A binder at this site had to cover aromatic and aliphatic side chains interspersed with charged and polar ones, across helices and an adjoining loop. Burying hydrophobic surface is usually favorable, but any polar group buried along with it loses water and needs a substitute partner. The target was a STAS/SEC14 domain-containing protein from Rufibacter, and the binder was an antibody Fv. All structures and binding outcomes here were computed, and none came from an assay.

Target sequence: MDPVETESFKVLLNESHQIGILIWKREISLEECQQGLRELFYLLDEHELGKCLIDTNHRGELSSEAEEWEISLLQNDKLTFKAKELHIALLMSEEKYQKMIHDYSLDRVCKYNLPIKINYFTHNEEAMDWLIHEPPVNSK

Starting Fv: VH: QVQLVQSGAEVKKPGASVKVSCKAFGYTVTDYGMHWVRQAPGQGLEWVGWITFASGYTKYAQKFQGRVTMTRDTSISTAYMELSRLRSDDTAVYYCARGEPVIPHPYLDVWGQGTMVTVSS VL: DIQMTQSPSSVSASVGDRVTIACRASQDIAKQLNWYQQRPGKAPQLLIYAADRLESGVPSRFSGSGSGTDFTLTINSLQPEDFATYYCQQGDLRSSTFGGGTKLEIK

Computed backbone of the complex, before any changes:
Amino acid sequence: MDPVETESFKVLLNESHQIGILIWKREISLEECQQGLRELFYLLDEHELGKCLIDTNHRGELSSEAEEWEISLLQNDKLTFKAKELHIALLMSEEKYQKMIHDYSLDRVCKYNLPIKINYFTHNEEAMDWLIHEPPVNSK
Amino acid sequence: QVQLVQSGAEVKKPGASVKVSCKAFGYTVTDYGMHWVRQAPGQGLEWVGWITFASGYTKYAQKFQGRVTMTRDTSISTAYMELSRLRSDDTAVYYCARGEPVIPHPYLDVWGQGTMVTVSS
Amino acid sequence: DIQMTQSPSSVSASVGDRVTIACRASQDIAKQLNWYQQRPGKAPQLLIYAADRLESGVPSRFSGSGSGTDFTLTINSLQPEDFATYYCQQGDLRSSTFGGGTKLEIK
Repeated sequence: MDPVETESFKVLLNESHQIGILIWKREISLEECQQGLRELFYLLDEHELGKCLIDTNHRGELSSEAEEWEISLLQNDKLTFKAKELHIALLMSEEKYQKMIHDYSLDRVCKYNLPIKINYFTHNEEAMDWLIHEPPVNSK
Repeated sequence: QVQLVQSGAEVKKPGASVKVSCKAFGYTVTDYGMHWVRQAPGQGLEWVGWITFASGYTKYAQKFQGRVTMTRDTSISTAYMELSRLRSDDTAVYYCARGEPVIPHPYLDVWGQGTMVTVSS
Repeated sequence: DIQMTQSPSSVSASVGDRVTIACRASQDIAKQLNWYQQRPGKAPQLLIYAADRLESGVPSRFSGSGSGTDFTLTINSLQPEDFATYYCQQGDLRSSTFGGGTKLEIK
């Protein structure tokens, strides 16, 4: 599978584990955020994938505009994917991870539309391990 | 109240161009895209293409590639569709409709009232 | 491209009747199918999304079902305002396809 790459992002498929990967290469605008997520979701849909990793290490802080839009997208109760469930691993710097845990923003966590599960990591290996081994919510 | 209001009816001759506008009310336009769908008299719905407000990213149905141009002006929350080199079988009602700009299979949840474009010699 | 085939192209029915409209996709689209209602002289309106989820404000006499390639819209106990044309749609940000429509007429 050939990756899709621009100056702001790269989207590719890990074929051995069937995981979509989005890497933010630098700070992004709202339009770049929409473009990168659109390409990732296209990849997920074309391959019927329910697992993805988003690397935000080089993205920096989102603008308020981009952040608000991203939250509204995840809160849209009409979102559908071919997969029954979507697991998203967010990869970030240790500094951002500690800041996020310290702030403990319940609004971001509590308002996600099911069946989407988001988890946060500072090491790529741990993010991949979670995606590979985490059972779907509906498997119980 | 979420609403889409389109420009008025147009009558054009073959070979001319038409530009239809669609103004959005009641929501943050940069969160969405705008689709265009047409309906010839007595016929079904035909997708023309779409545009995002945030980036101006577009996709057009292959049938219209090269003849359609979609633009938007975020400052006045308005999307435009321009169809060039008109022919009589372009006579139709043209609708704008709102959809999510990122999901692969968007539903169109809010529609404009339609704009009749008549192409006749 | 995905072709969407609706049947029947028209149906006559009476108020109170139960009507079933079919839509078939040329390939597996899971549950990514939408239904629209278009009353005479009006713009289409979203009825059902994701094959079987009712849009807000749509009466419960409407229901959708199906997955994969075969989909059904069912209207129980027809009302006068239900006489309209119904379209299924498979949307794709690269290309979207509507079915040919089913016109529901009063008998």

H: and L: mark the binder's heavy and light chains, and residues without a prefix belong to the target. Numbering is sequential along each chain. Each mutant was built on, and compared with, the best design so far, called the incumbent.

The first mutant carried H:S55D in CDR-H2, where the serine had rested against E31. On a quick pass, the replacement seemed to help predicted binding greatly, and the mutant became the incumbent. The aspartate kept the E31 contact, reached Q35 and formed a salt bridge with R38, while H:P101 settled against Q34 and W69. Pairing with the arginine probably outweighed the cost of placing an acid near E31.

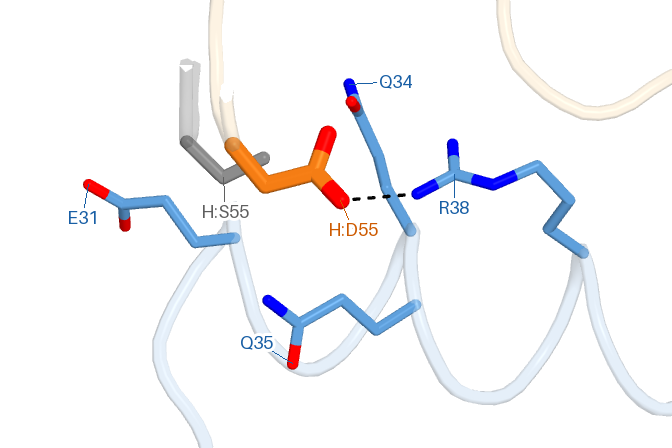
H:S55D beside E31, Q34, Q35 and R38, with the old side chain in gray, the new one in orange and target residues in blue. In every panel, a dashed line is a polar contact in that particular model; the description keeps to bonds found in a majority of the models.

H:P101H replaced that CDR-H3 proline, which also made a backbone hydrogen bond to R38. Predicted binding strength seemed lower than for the incumbent, so the proline stayed. The histidine still touched Q34 but lost W69, and its backbone bond moved to Y42. H:T30 and H:D31 also lost their backbone bonds to the target. Proline's rigidity may have held the loop in a shape that let CDR-H1 dock too.

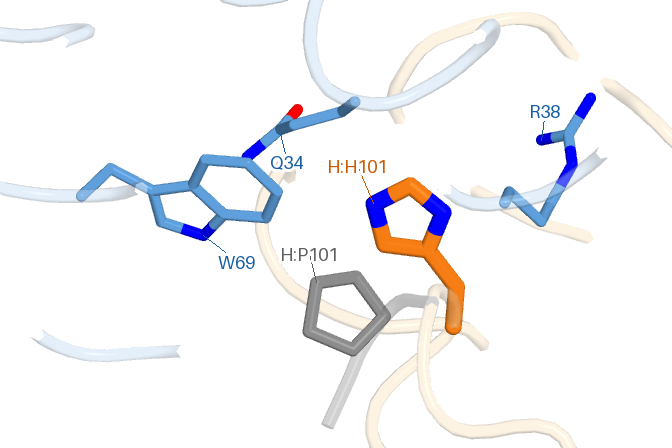
H:P101H with target residues Q34, R38 and W69.

H:I103N put an amide in place of a CDR-H3 isoleucine that lay against L79. Applied to the incumbent, it was about neutral for modelled binding and was not kept. The asparagine still touched L79 and hydrogen-bonded to T80 and the backbones of K78 and T80, but H:Y107 and L:Y49 each lost a contact with K78. Those losses, plus the cost of desolvating an amide, plausibly cancelled the gains.

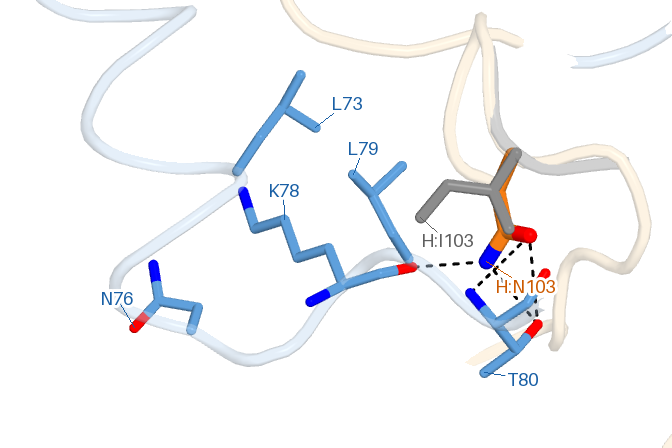
H:I103N among target residues L73, N76, K78, L79 and T80.

The next mutant combined H:W50F, H:E100H and L:A50V. In the incumbent, H:W50 in CDR-H2 only grazed Y42, H:E100 in CDR-H3 hydrogen-bonded to N76, and L:A50 in CDR-L2 just brushed T80. With these replacements, the Fv was predicted to rank above the incumbent as a binder, and all three were carried forward. H:F50 made no lasting contact, H:H100 lay against W69, and L:V50 met K78 and T80. H:Y107 picked up a bond to N76, although H:D109 lost a salt bridge with K78. Better packing may explain the gain, but no replacement was tested alone.

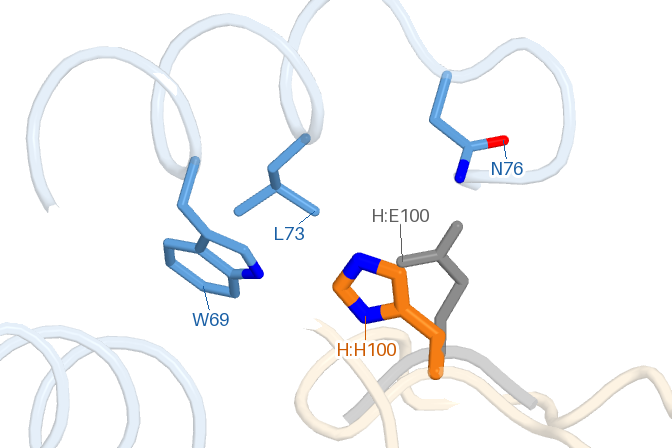
H:E100H with target residues W69, L73 and N76.

H:P101R, L:Y49F and L:L93I then came together. The proline had contacted Q34, R38 and W69, the framework tyrosine had hydrogen-bonded to D77 and leaned on D77 and K78, and the CDR-L3 leucine had touched R38. Per the model, the set probably impaired recognition of the target severely, and it was dropped. No reliable bound structure emerged, so new contacts could not be assigned. Losing the proline was a reasonable suspect after H:P101H, though the other replacements may have contributed.

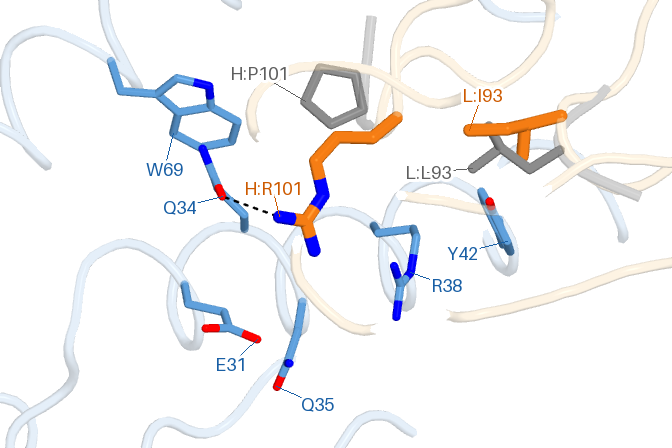
H:P101R and L:L93I near target residues Q34, R38, Y42 and W69.

Another mutant carried H:D55W, H:Y107D and L:E55W. H:D55 had paired with R38 and touched E31 and Q35, H:Y107 in CDR-H3 had bonded to N76 and rested on K78, and L:E55 in CDR-L2 had formed a salt bridge with K78. At a glance, the combination seemed to hurt predicted binding badly, and the incumbent stood. The mutant could not be placed on the target with confidence. Trading two salt bridges for bulky indoles was a plausible cause, but it could not be separated from the loss of the tyrosine.

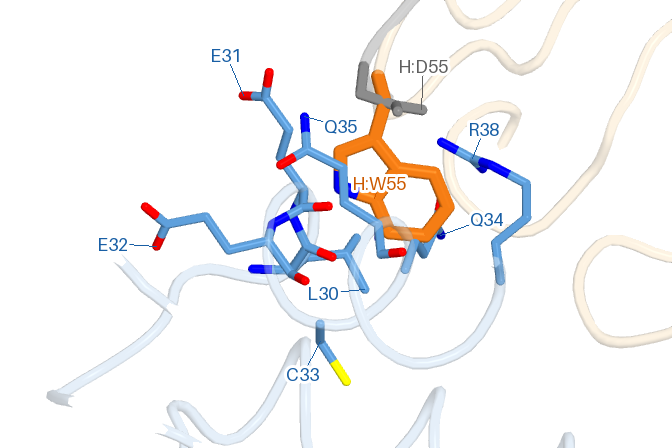
H:D55W laid onto the earlier design's pose, near target residues E31, Q34, Q35 and R38.

H:A54Y, H:P104F and L:Y49W each enlarged a side chain. The CDR-H2 alanine had sat against E31, the CDR-H3 proline against F41, D45 and F81, and the tyrosine against D77 and K78. Computed binding strength seemed far lower than for the incumbent, and none was retained. The binding geometry was too uncertain to interpret. The larger rings may have crowded the interface, or the loop may have needed its proline.

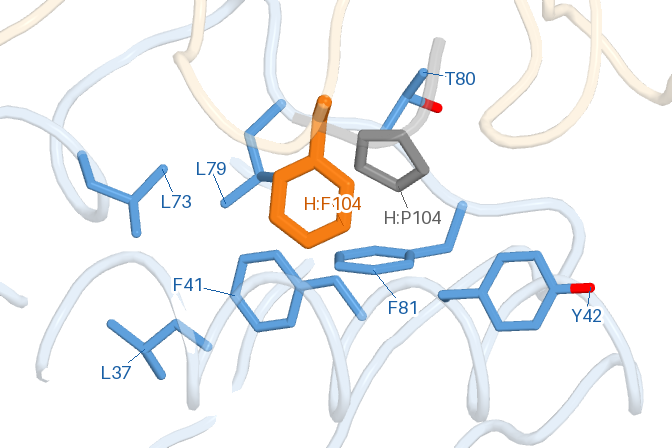
H:P104F laid onto the earlier design's pose, among target residues including F41, Y42, L79 and F81.

H:Y57D changed a CDR-H2 tyrosine that had lain against R38. Applied to the incumbent, it strongly disfavored predicted binding and was discarded. The aspartate did form a salt bridge with R38, but H:P101 lost its packing with W69, L:Q32 with K82 and L:V50 with K78. Since H:D55 already paired with this arginine, a second acid probably added little and may have repelled the first. It also removed a ring, and aromatic faces generally make good partners for arginine.

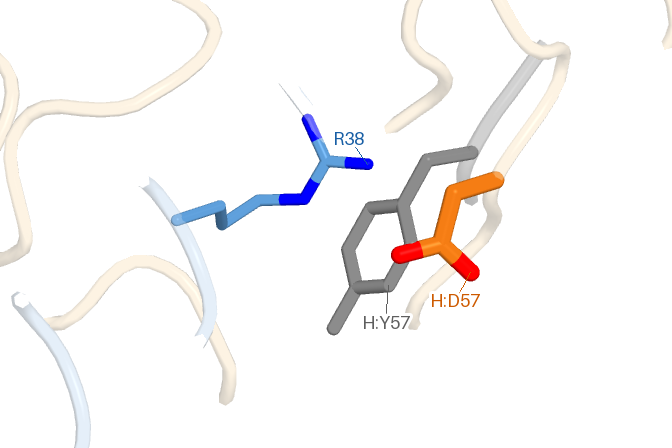
H:Y57D beside target residue R38.

L:Y49N shortened the framework residue that had contacted D77 and K78. With this replacement, the Fv likely ranked below the incumbent in predicted binding, so the tyrosine remained. The asparagine had no consistent contact with the target. H:H100 and H:I103 gained contacts with K78, but the hydrogen bonds from H:Y107 to N76 and from L:Q32 to D45 disappeared. Asparagine was apparently too short to reach the target's loop.

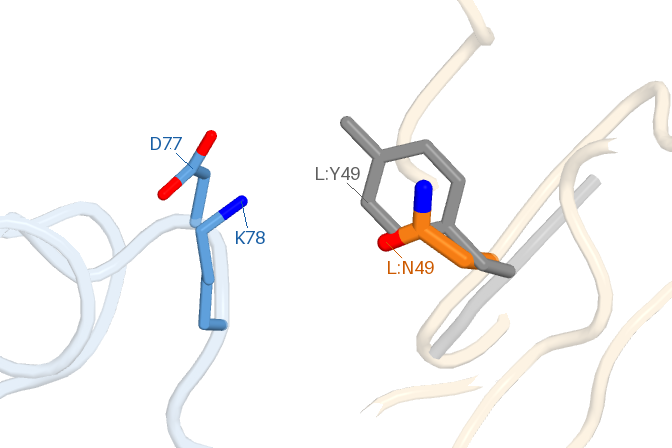
L:Y49N with target residues D77 and K78.

L:R53V replaced a CDR-L2 arginine that had hydrogen-bonded to the backbone of D77. Per the model, it probably left recognition of the target intact, and the incumbent was kept. The valine only skimmed N113, and the other contacts held. The arginine's bond was presumably worth little, as is common where water can take over.

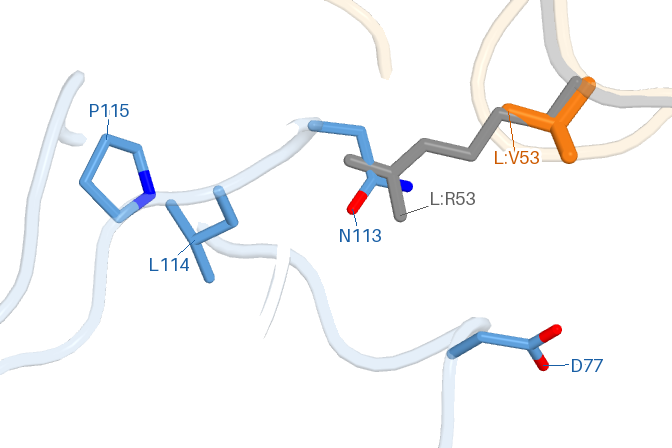
L:R53V with target residues D77, N113, L114 and P115.

H:V102A trimmed a CDR-H3 valine that had nestled among Q34, L37, R38, F41 and W69. A quick look at the prediction suggested that it hurt binding severely, and the valine stayed. The model offered no trustworthy arrangement of the complex. Here the effect belonged to a single replacement, which suggested that the valine's two methyl groups filled an important hydrophobic pocket.

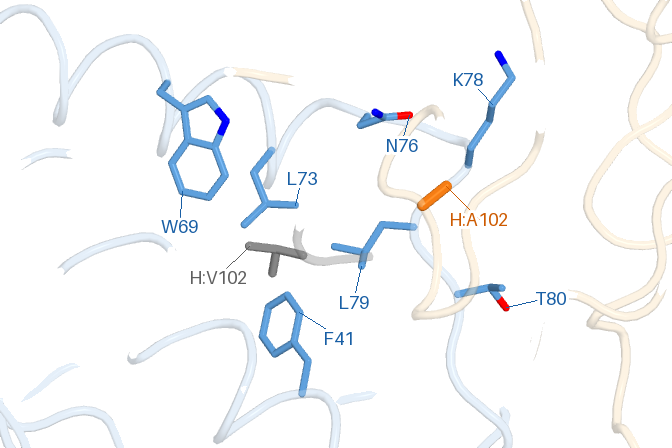
H:V102A laid onto the earlier design's pose, with target residues including F41, W69, L73 and L79.

L:R94Y exchanged a CDR-L3 arginine that rested on Y42 in the incumbent. Predicted binding strength seemed higher than for the incumbent, and this mutant took its place. The tyrosine packed against both R38 and Y42 and hydrogen-bonded to the R38 backbone. L:D92 gained a salt bridge with K82 and L:L93 reached D45, while H:P104 lost touch with D45 and L:V50 with K78. A neutral ring with a hydroxyl probably suited the neighborhood of R38 better than another positive charge.

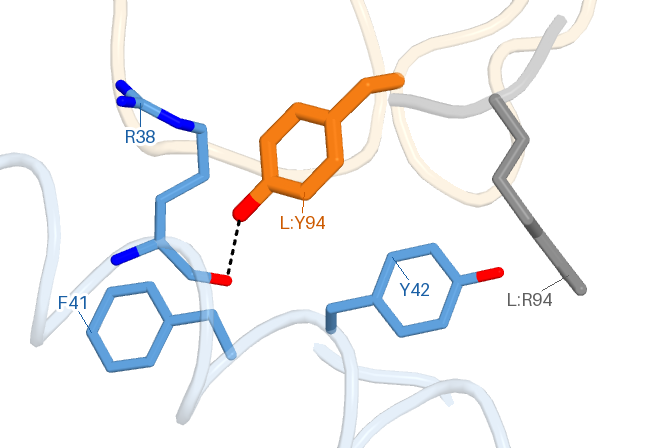
L:R94Y with target residues R38, F41 and Y42, the old binder laid onto the new pose.

H:D31N neutralized a CDR-H1 aspartate that had touched W69 and bonded to it through the backbone. Applied to the incumbent, it was roughly neutral for computed binding and was not adopted. The asparagine made the same contacts, so the charge there seemed to matter little.

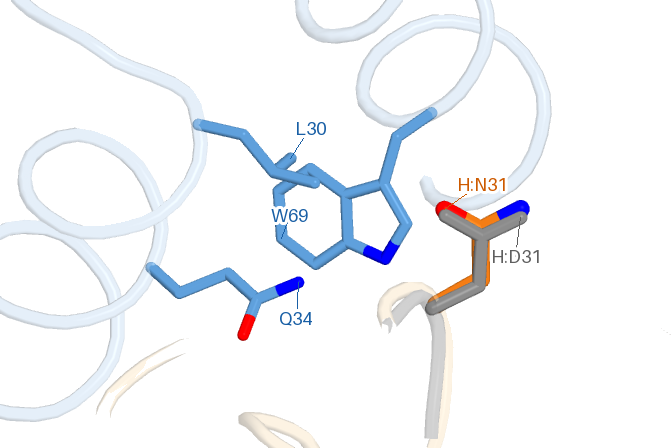
H:D31N with target residues L30, Q34 and W69.

H:T30Q altered the neighboring threonine, whose backbone had hydrogen-bonded to Q34. With it, the Fv was expected to rank alongside the incumbent as a binder, and the threonine was retained. The glutamine kept the bond, while H:V102 traded L37 for L73 and H:P104 regained D45. The tolerance probably reflected a contact made through the main chain, which either residue could supply.

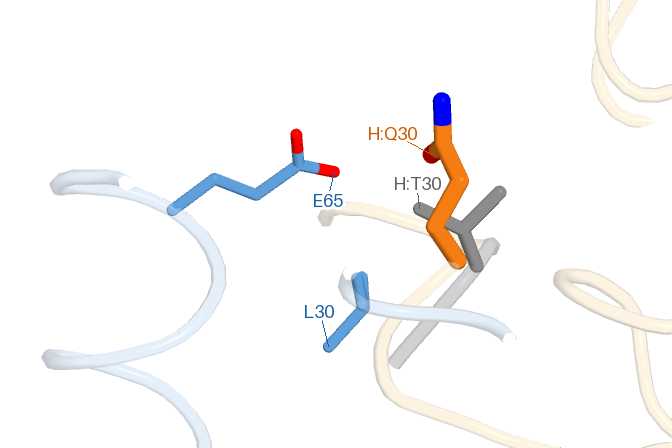
H:T30Q with target residues L30 and E65.

H:Y57F, H:V102I and L:Y94S were made together. H:Y57 had leaned on R38, H:V102 had occupied its pocket by L37, F41 and W69, and L:Y94 had engaged R38 and Y42. Per the model, this set probably impaired recognition greatly, and it was rejected. H:F57 kept R38 and added Y42, and H:I102 added L73 to the valine's contacts, but L:S94 had no stable hold on the target. H:D31 lost its bond to W69, H:H100 left W69 and H:P101 left Q34. The larger isoleucine may have pushed its neighbors away, and losing L:Y94 probably cost something, but their shares could not be separated.

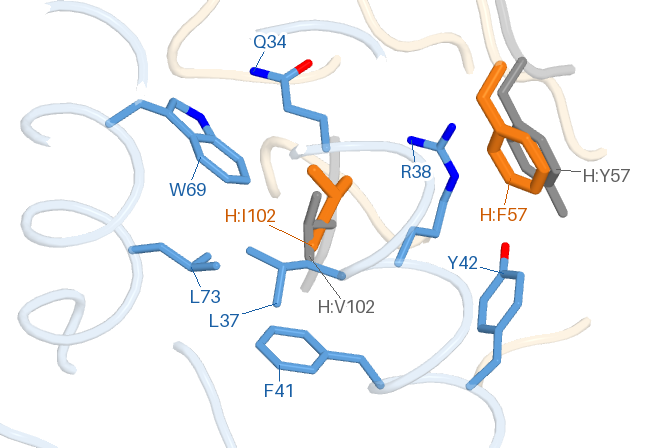
H:V102I and H:Y57F among target residues Q34, L37, R38, F41, Y42, W69 and L73.

The best design overall carried H:W50F, H:S55D, H:E100H, L:A50V and L:R94Y. It was predicted to bind far better than the start, and its interface was modelled with confidence.

Final Fv: VH: QVQLVQSGAEVKKPGASVKVSCKAFGYTVTDYGMHWVRQAPGQGLEWVGFITFADGYTKYAQKFQGRVTMTRDTSISTAYMELSRLRSDDTAVYYCARGHPVIPHPYLDVWGQGTMVTVSS VL: DIQMTQSPSSVSASVGDRVTIACRASQDIAKQLNWYQQRPGKAPQLLIYVADRLESGVPSRFSGSGSGTDFTLTINSLQPEDFATYYCQQGDLYSSTFGGGTKLEIK

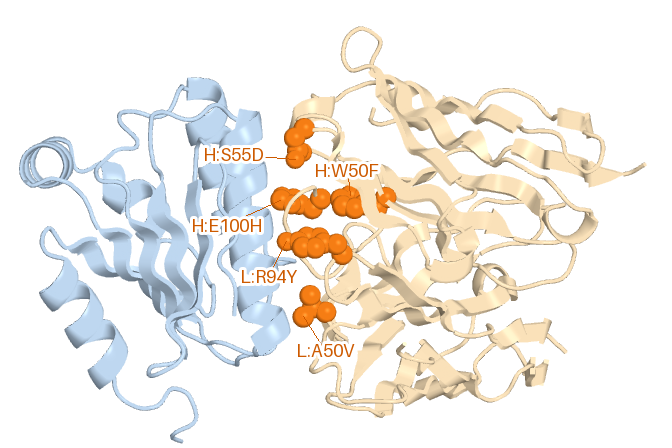
The whole final complex, with the target in pale blue, the binder in pale orange and side chains that differ from the start as orange spheres.

Taken together, the predictions favored a compact hydrophobic center in CDR-H3, with valine at H:102 against L37, F41 and W69 and proline at H:101 beside it. Around R38 they favored one acid, H:D55, and tyrosines at H:57 and L:94. Along the target's loop they preferred the reach of tyrosine at L:49. H:P104, H:Y107 and L:E55 also held contacts that looked worth keeping, although they were only changed in combinations, and H:F50, H:H100 and L:V50 were supported only as a set.

H:30, H:31, H:103 and L:53 each tolerated the one alternative tried, with no predicted gain even where hydrogen bonds were added. The predictions argued against shrinking H:V102 or L:Y49, replacing H:P101, putting a second acid beside R38 at H:57, and introducing several bulky rings at once where the interface was already in contact.